A glutamate sits on a helix of this DUF86 domain-containing protein from Nitrososphaerota, a negative charge among aromatic and greasy side chains. That patch was the site for the nanobody followed here. Every structure and outcome below was computed, so the verdicts reflect predictions rather than measured affinities.

Target: MVTRTEYLKGMLGQALESCQNIGDLKDKPGDLAVMRQDLLRIRGILQVIVNKINPRDYPDADISGLVSRSRGFLDNYYFEREMDIMEPLYGDDPGRLRHLRFKILEALHDKGLSEKMRDVFSDL

Starting nanobody: QLQLVESGGGLVQAGGSLRLSCTASGSTFGIGWFRQGPGKEREFVAVIFVPSGLIYYVDSVKGRFTISRDNAKNTLYLQMNSLKSEDTAVYYCAAATPSEPNYFYWGKGTRVTVSS

Predicted structure:
């Protein structure tokens, strides 16, 4: 049995691991599938945070900041949909893989989402 | 409800140029062009994704077609150069909105005929 706090911390740990995995890629054949898998894991975790996590339940961590930044990412970025459209066209082109990877990483830093995830993870 | 209005189709001689326009009634996360030639299935031509800035072309038009956007007018352009008879098709604008990323809106199409 895991507590509410252990559950949230576990999810954030998984999201942060996926961010790291994307950042560590070398833009080689097969990396589009890896980016997709890690991005979908991040996006699913952010959706749970927005839908299920109540800031009042965690008075010692900035959950409101986490929720608002998570919602912002979900509302403004749809890289998984782009990947669905683009994979048949050039899924293993190293230049396109690198460009996509950098855009995903930039979006995760937009308005401090990845930093907020790290801060909340540490505070829990 | 996103509305897409295409224009710029017409009759052009092989080797010629046309510029197609597509004006969207609202925000898009991705907007692009598809075409359907006589007796053929609809095929992808080009797309631009707004958040990423990525642009994609089908191989048969690379180097000849250029996609661009005028953000102030919410308008997508397809500059078609060095046109060939196989480019003859109805060209459709298609887009997804940020709020409905899994649903495609389609324009009514604009006809391009390339004569030899």
């Amino acid at each position: 049995m895991v507590t509410r706090t252990e559950y949230l911390k576990g999810m954030l740990g998984q999201a942060l691991e996926s961010c790291q995995n994307i950042g560590d890629l070398k833009d080689k054949p097969g990396d589009l599938a890896v980016m997709r898998q890690d991005l979908l894991r991040i996006r699913g975790i952010l959706q749970v945070i927005v839908n299920k996590i109540n800031p009042r339940d965690y008075p010692d961590a900035d959950i409101s900041g986490l929720v608002s930044r998570s919602r912002g990412f979900l509302d403004n970025y749809y890289f998984e949909r782009e990947m669905d459209i683009m994979e048949p066209l050039y899924g293993d082109d190293p230049g396109r893989l690198r460009h996509l990877r950098f855009k995903i990483l930039e979006a995760l830093h937009d308005k401090g989402l990845s930093e907020k995830m790290r801060d909340v993870f540490s505070d829990l | 409800q996103l509305q897409l209005v295409e224009s710029g189709g017409g009759l052009v001689q092989a080797g010629g140029s046309l510029r197609l326009s597509c004006t969207a009634s609202g925000s898009t996360f991705g907007i692009g062009w598809f075409r359907q030639g006589p007796g053929k299935e609809r095929e992808f031509v080009a797309v631009i994704f707004v958040p990423s800035g990525l642009i994609y072309y089908v191989d048969s038009v690379k180097g000849r077609f250029t996609i661009s956007r005028d953000n102030a007018k919410n308008t997508l352009y397809l500059q078609m150069n060095s046109l060939k008879s196989e480019d003859t098709a109805v060209y459709y604008c298609a887009a997804a909105t940020p709020s409905e990323p899994n649903y495609f809106y389609w324009g009514k199409g604009t006809r391009v005929t390339v004569s030899s």

Numbering runs sequentially along each chain, not by an antibody scheme. In the starting model the glutamate, target Glu82, lay against binder Phe49 and hydrogen-bonded to binder Ser52. Each candidate made its substitutions in the running best nanobody, initially this one.

## Candidate 1: positions 49, 52 and 54

Phe49 to Glu, Ser52 to Gly and Leu54 to Ile came together. On the target, Phe49 had touched Glu82, Ile85 and Met86; Ser52, Phe79 and Glu82; and Leu54, His99 and Leu100. This variant was predicted to be a weaker binder than the running best. It had no reliable pose, though placing an acid beside target Glu82 was a plausible liability.

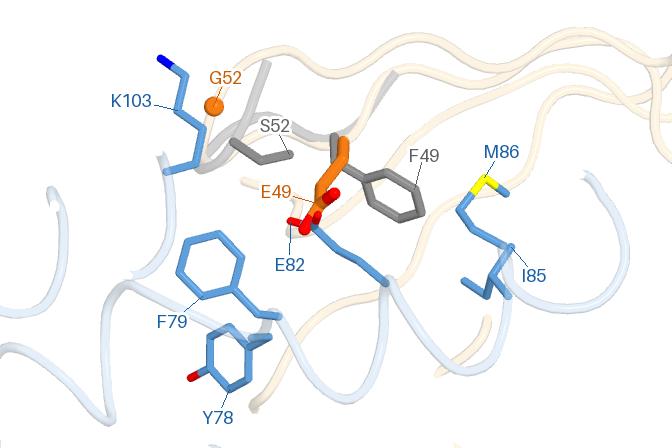
Phe49 to Glu and Ser52 to Gly overlaid on the earlier pose near target Phe79, Glu82 and Met86, with old side chains gray, new ones orange and target residues blue. Throughout, dashed lines are the polar contacts of just the one model drawn; some don't hold up in repeat predictions, and the text doesn't count them.

## Candidate 2: position 102

Asn102 to Gly removed a side chain that only grazed target Arg81. With this substitution, the complex was expected to be less stable. The binder could not be placed with confidence, and so faint a contact hardly explains why.

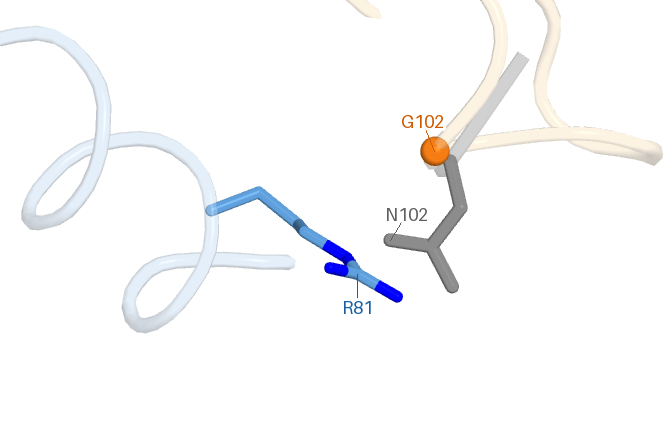
Asn102 to Gly beside target Arg81.

## Candidate 3: positions 54, 98 and 104

Leu54 to Ile was joined by Pro98 to Leu and Phe104 to Trp. Leu54 had rested on target His99 and Leu100, Pro98 had made a backbone hydrogen bond to target Tyr78, and Phe104 had met target Arg81 and Ile85. This form was predicted to grip the target far more tightly, and became the running best.

The pose shifted. Ile54 now met target Phe79 and Lys103, Leu98 lay against target Tyr78, and Trp104 covered target Ile85. Binder Phe29 and Phe34 also reached target Ile85 and Leu89, respectively, while some loop contacts lapsed. Better burial of nonpolar surface probably helped, but no single substitution can take the credit.

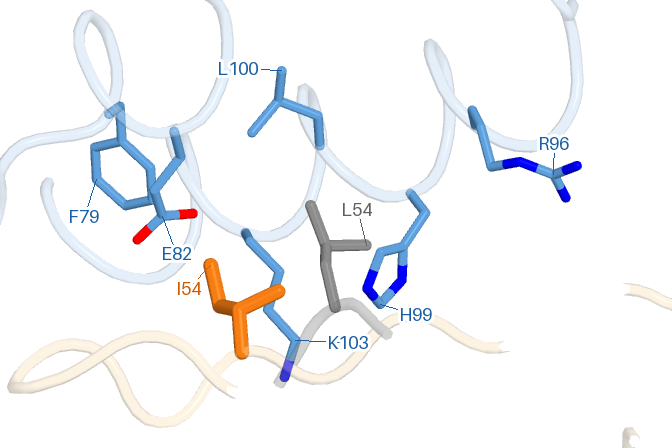
Leu54 to Ile among target Phe79, His99, Leu100 and Lys103.

## Candidate 4: positions 47 and 101

Val47 to Tyr and Pro101 to Arg changed a valine touching target Met86 and a proline touching target Arg81 and Ile85. Against the running best, the pair sharply lowered predicted affinity. No dependable pose emerged. Tyrosine may have been too bulky, or the new arginine may have repelled target Arg81.

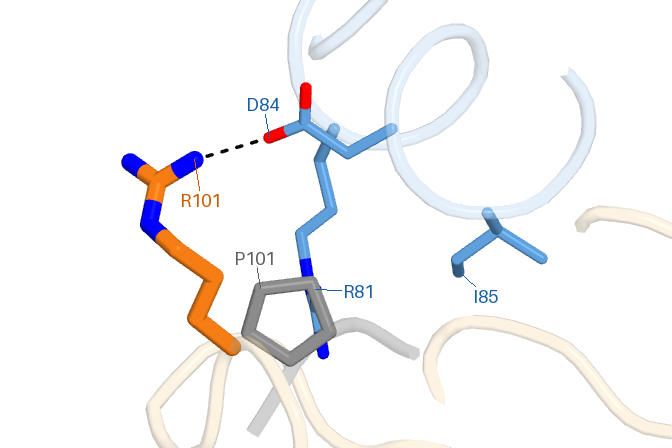
Pro101 to Arg near target Arg81, Asp84 and Ile85.

## Candidate 5: positions 51 and 52

Next came Pro51 to Tyr and Ser52 to Tyr. The proline had contacted target Asn76 and Tyr78, while the serine touched target Tyr77 and hydrogen-bonded to Glu82. The modelled affinity trailed that of the running best by a wide margin. The pose was uncertain, perhaps because adjacent large rings crowded the loop.

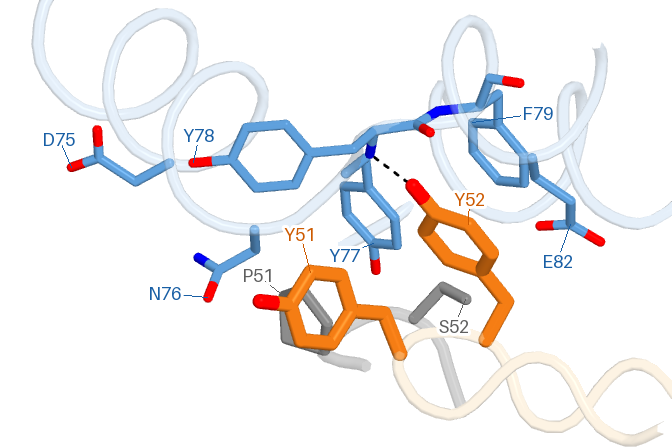
Pro51 to Tyr and Ser52 to Tyr near target Asn76, Tyr77, Tyr78 and Glu82.

## Candidate 6: positions 54 and 55

Ile54 to Arg came with Ile55 to Ser. Ile54 had leaned on target Phe79 and Lys103, whereas Ile55 merely brushed target His99. For this pair, the prediction was much looser binding, with no trustworthy pose. Trading a nonpolar contact for a positive charge near target Lys103 could have contributed.

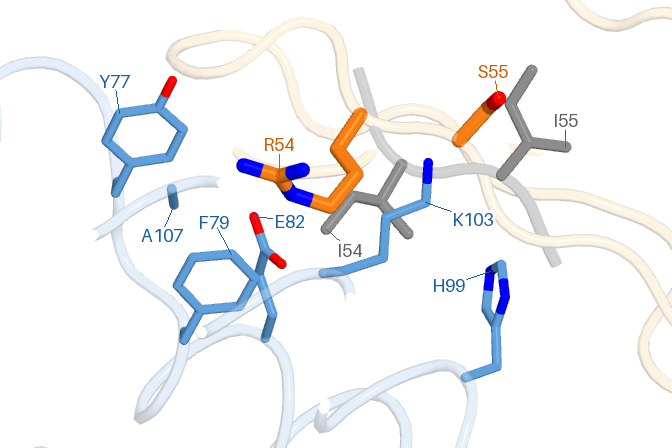
Ile54 to Arg and Ile55 to Ser near target Phe79, His99 and Lys103.

## Candidate 7: positions 51 and 52

Pro51 to Lys and Ser52 to Tyr replaced the proline against target Asn76 and Tyr78 and the serine against target Tyr77 and Glu82. The variant was computed to be a weaker binder than the running best.

Lys51 only skimmed target Asp75 and Asn76. Tyr52 met target Tyr77 and Phe79 and hydrogen-bonded to the Tyr78 backbone, while binder Tyr56 gained a hydrogen bond to target Glu82. These gains apparently fell short of replacing the serine's bond and the proline's fit.

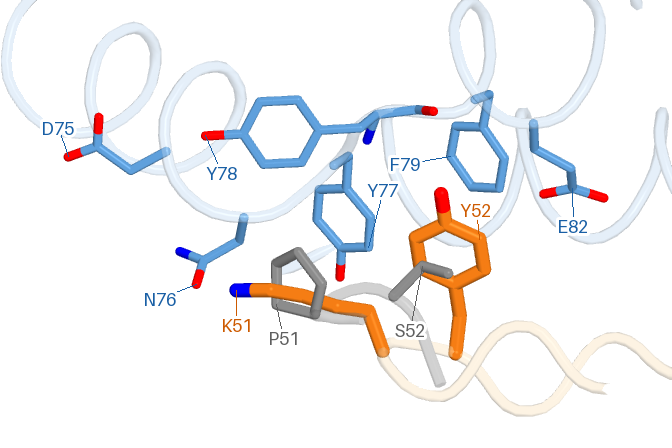
Pro51 to Lys and Ser52 to Tyr near target Asn76, Tyr77, Phe79 and Glu82.

## Candidate 8: positions 56 and 102

Tyr56 to Gly accompanied Asn102 to Lys. The tyrosine had spanned target Met86, Tyr90 and His99, and the asparagine had scarcely reached target Asp84. With both in place, the complex was expected to be less stable.

Neither new residue held a consistent contact. Binder Val47 lost target Met86, and binder Lys62 came near the like-charged target Arg96. Removing the broad aromatic ring seems the likelier cause, though it was not isolated.

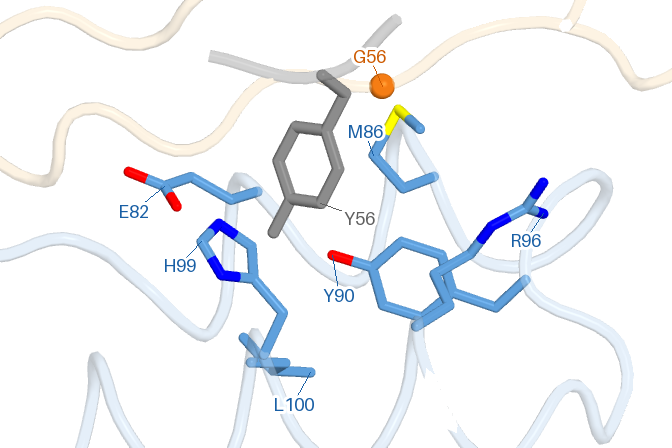
Tyr56 to Gly among target Met86, Tyr90, Arg96 and His99.

## Candidate 9: positions 49 and 56

Phe49 to Leu and Tyr56 to Val removed one ring lying on target Glu82, Ile85 and Met86 and another on target Met86, Tyr90 and His99. This form was predicted to grip far less tightly. It found no convincing pose, suggesting that smaller greasy side chains could not cover the surface around target Met86.

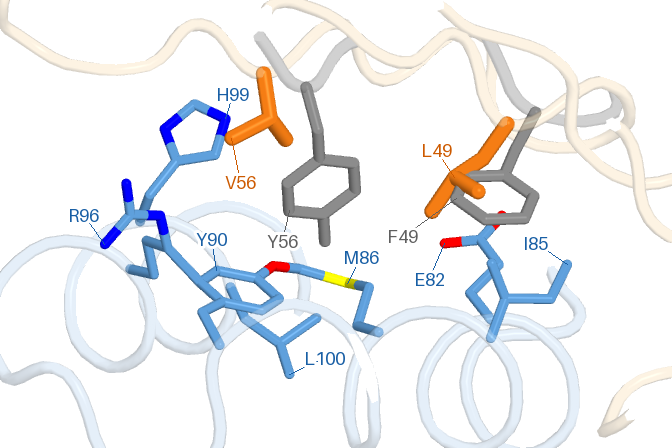
Phe49 to Leu and Tyr56 to Val near target Glu82, Ile85, Met86 and Tyr90.

## Candidate 10: positions 49 and 98

Phe49 to Leu was now paired with Leu98 to Lys. Phe49 had covered target Glu82, Ile85 and Met86, and Leu98 had rested on target Tyr78. Relative to the running best, computed affinity fell steeply, and the pose was unresolved. Either a smaller side chain at 49 or a charge at 98 could have spoiled nonpolar packing.

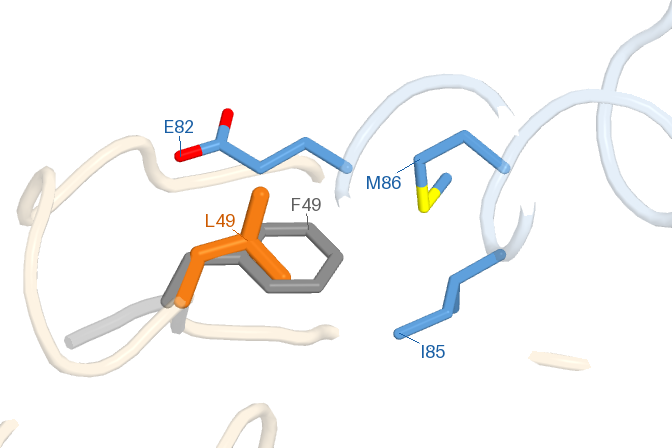
Phe49 to Leu overlaid on the earlier pose beside target Glu82, Ile85 and Met86.

## Candidate 11: position 96

Ala96 to Val enlarged a residue already touching target Ile85. Its predicted affinity exceeded that of the running best, and it was carried forward.

Val96 kept the same partner, and its extra methyl groups probably filled the space more snugly. Elsewhere, binder Ser52 regained target Phe79, while binder Ile54 left that ring for target Glu82 and Leu100.

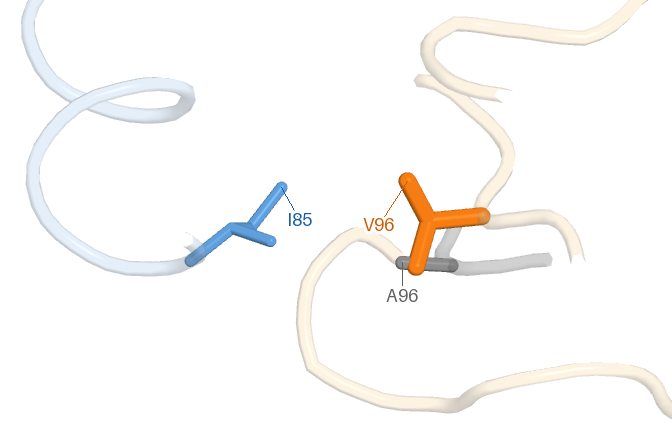
Ala96 to Val beside target Ile85.

## Candidate 12: position 51

Pro51 to Gly altered a residue that by now only brushed target Asn76 and Tyr77. Here the prediction was much looser binding. No reliable pose resulted, and those marginal contacts do not explain the size of the loss.

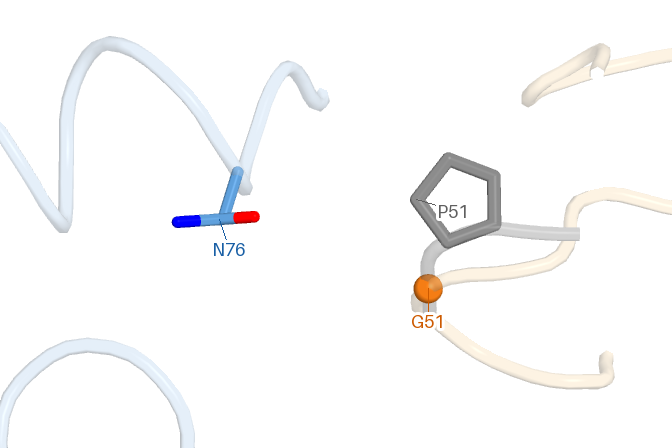
Pro51 to Gly beside target Asn76.

## Candidate 13: position 52

Ser52 to Gly deleted the side chain of a residue that touched target Phe79 and hydrogen-bonded to Glu82. This variant was predicted to be a far weaker binder than the running best. Its pose was uncertain, but the lone substitution pointed to the serine itself, probably because a small hydroxyl suits a partly covered carboxylate.

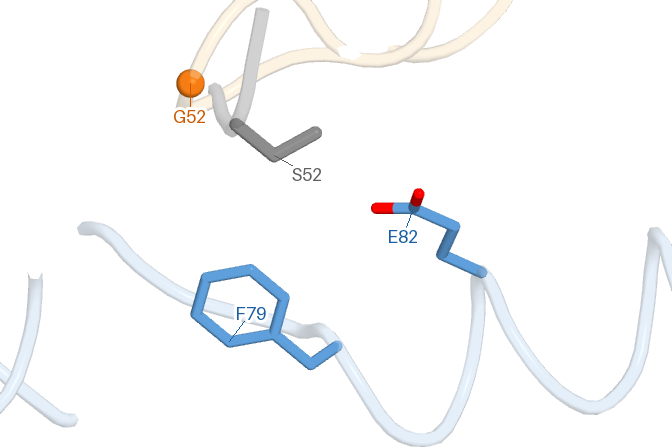
Ser52 to Gly overlaid on the earlier pose beside target Phe79 and Glu82.

## Candidate 14: positions 96 and 98

Val96 to Ala came with Leu98 to Gln. The valine had touched target Ile85, while the leucine lay on target Tyr78 and made a backbone hydrogen bond to Arg81. The resulting complex was expected to be much less stable.

Ala96 had no lasting contact, and Gln98 kept the backbone bond but lost target Tyr78. Binder Ile54 and Tyr56 also lost their packing against target Glu82. Both substitutions likely gave up useful hydrophobic contact.

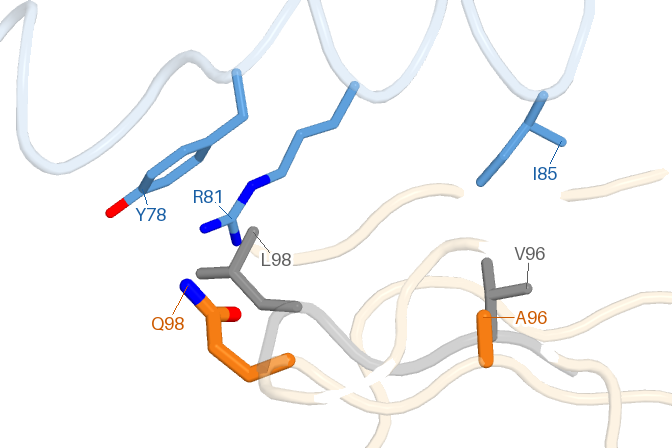
Val96 to Ala and Leu98 to Gln near target Tyr78, Arg81 and Ile85.

## Candidate 15: positions 51 and 103

Pro51 to Gly was combined with Tyr103 to Lys. The proline had grazed target Asn76 and Tyr77, and the tyrosine had no consistent target contact. This form was predicted to grip more tightly, and became the running best.

Gly51 grazed the same residues, and binder Lys103 found no steady partner. Since Pro51 to Gly alone had fared badly, the change at 103 made the difference in this background, but the contacts do not show how.

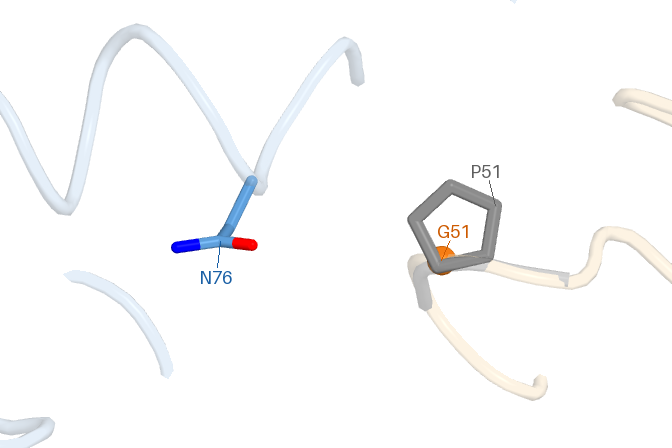
Pro51 to Gly next to target Asn76.

## Candidate 16: positions 56 and 98

Tyr56 to Val accompanied Leu98 to Asp. Tyr56 had hydrogen-bonded to target Glu82 and also touched Met86, Tyr90 and Arg96, while Leu98 had engaged target Tyr78 and Arg81. With the running best as the baseline, the pair greatly lowered modelled affinity.

Val56 retained only target Met86 and Tyr90, and Asp98 hardly reached target Arg81. Binder Asp59 gained a hydrogen bond to target Tyr90 but approached the like-charged Asp93. Losing the tyrosine's reach and the leucine's packing probably both hurt.

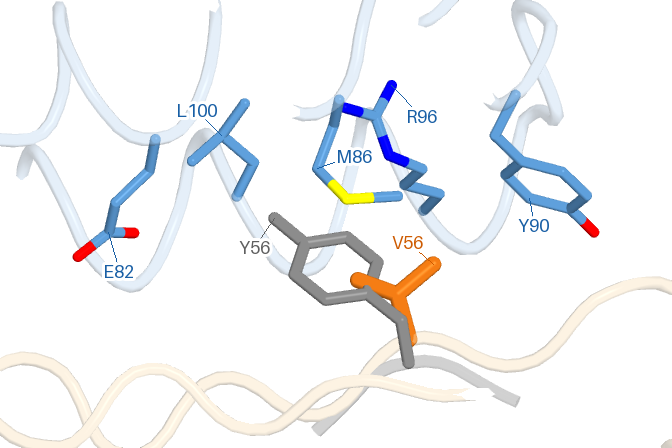
Tyr56 to Val among target Glu82, Met86, Tyr90 and Arg96.

## Candidate 17: positions 49, 51 and 52

Phe49 to Val, Gly51 to Glu and Ser52 to Lys came together. On the target, Phe49 had covered Glu82, Ile85 and Met86, Gly51 had skimmed Asn76 and Tyr77, and Ser52 had held Phe79 and Glu82. Predicted affinity trailed far behind that of the running best, with no credible pose. Lysine could in principle pair with target Glu82, but may have been too long for the serine's place, and the ring at 49 was gone too.

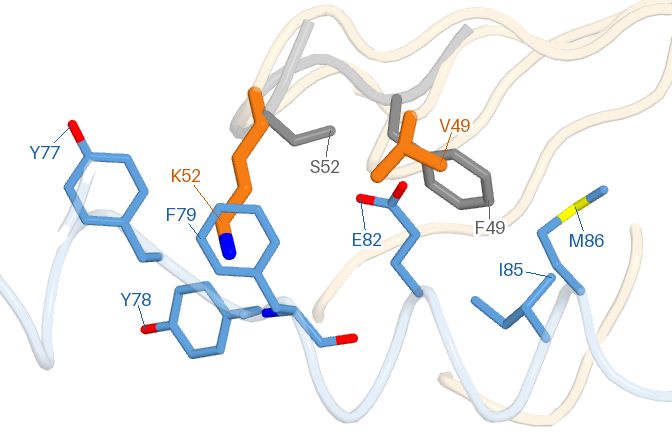
Phe49 to Val and Ser52 to Lys overlaid on the earlier pose near target Phe79, Glu82, Ile85 and Met86.

## What this target wants

The best design overall was candidate 15, predicted to bind far better than the start through a confidently modelled interface. It carried Pro51 to Gly, Leu54 to Ile, Ala96 to Val, Pro98 to Leu, Tyr103 to Lys and Phe104 to Trp.

Final nanobody: QLQLVESGGGLVQAGGSLRLSCTASGSTFGIGWFRQGPGKEREFVAVIFVGSGIIYYVDSVKGRFTISRDNAKNTLYLQMNSLKSEDTAVYYCAAVTLSEPNKWYWGKGTRVTVSS

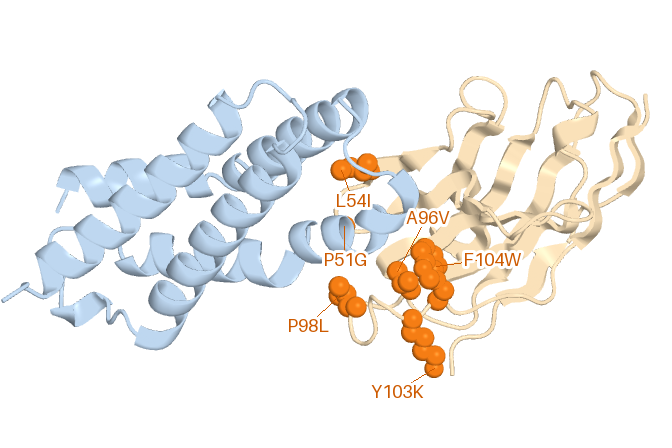
The final complex, with the target pale blue, the binder pale orange and side chains that differ from the start as orange spheres.

The predictions favored a broad nonpolar face with hydroxyls placed for target Glu82. Binder Ser52 and Tyr56 supplied those hydrogen bonds, and the serine had the more direct evidence. The rings of binder Phe44, Phe49 and Tyr56, with compact Val47, covered target Met86. Binder Phe29, Val96, Pro101 and Trp104 gathered around target Ile85, where valine at 96 outperformed alanine. Branched hydrophobic side chains also suited binder 98, against target Tyr78, and binder 54, near target Leu100.

The predictions disfavored replacing Ser52, and went against candidates that shrank the rings at 49 or 56, put polar residues at 98, or placed arginine at 54 or 101 near the target's positive charges, though most of those substitutions came in combination. Glycine at 102 was also disfavored, and glycine at 51 was favored only alongside lysine at binder position 103.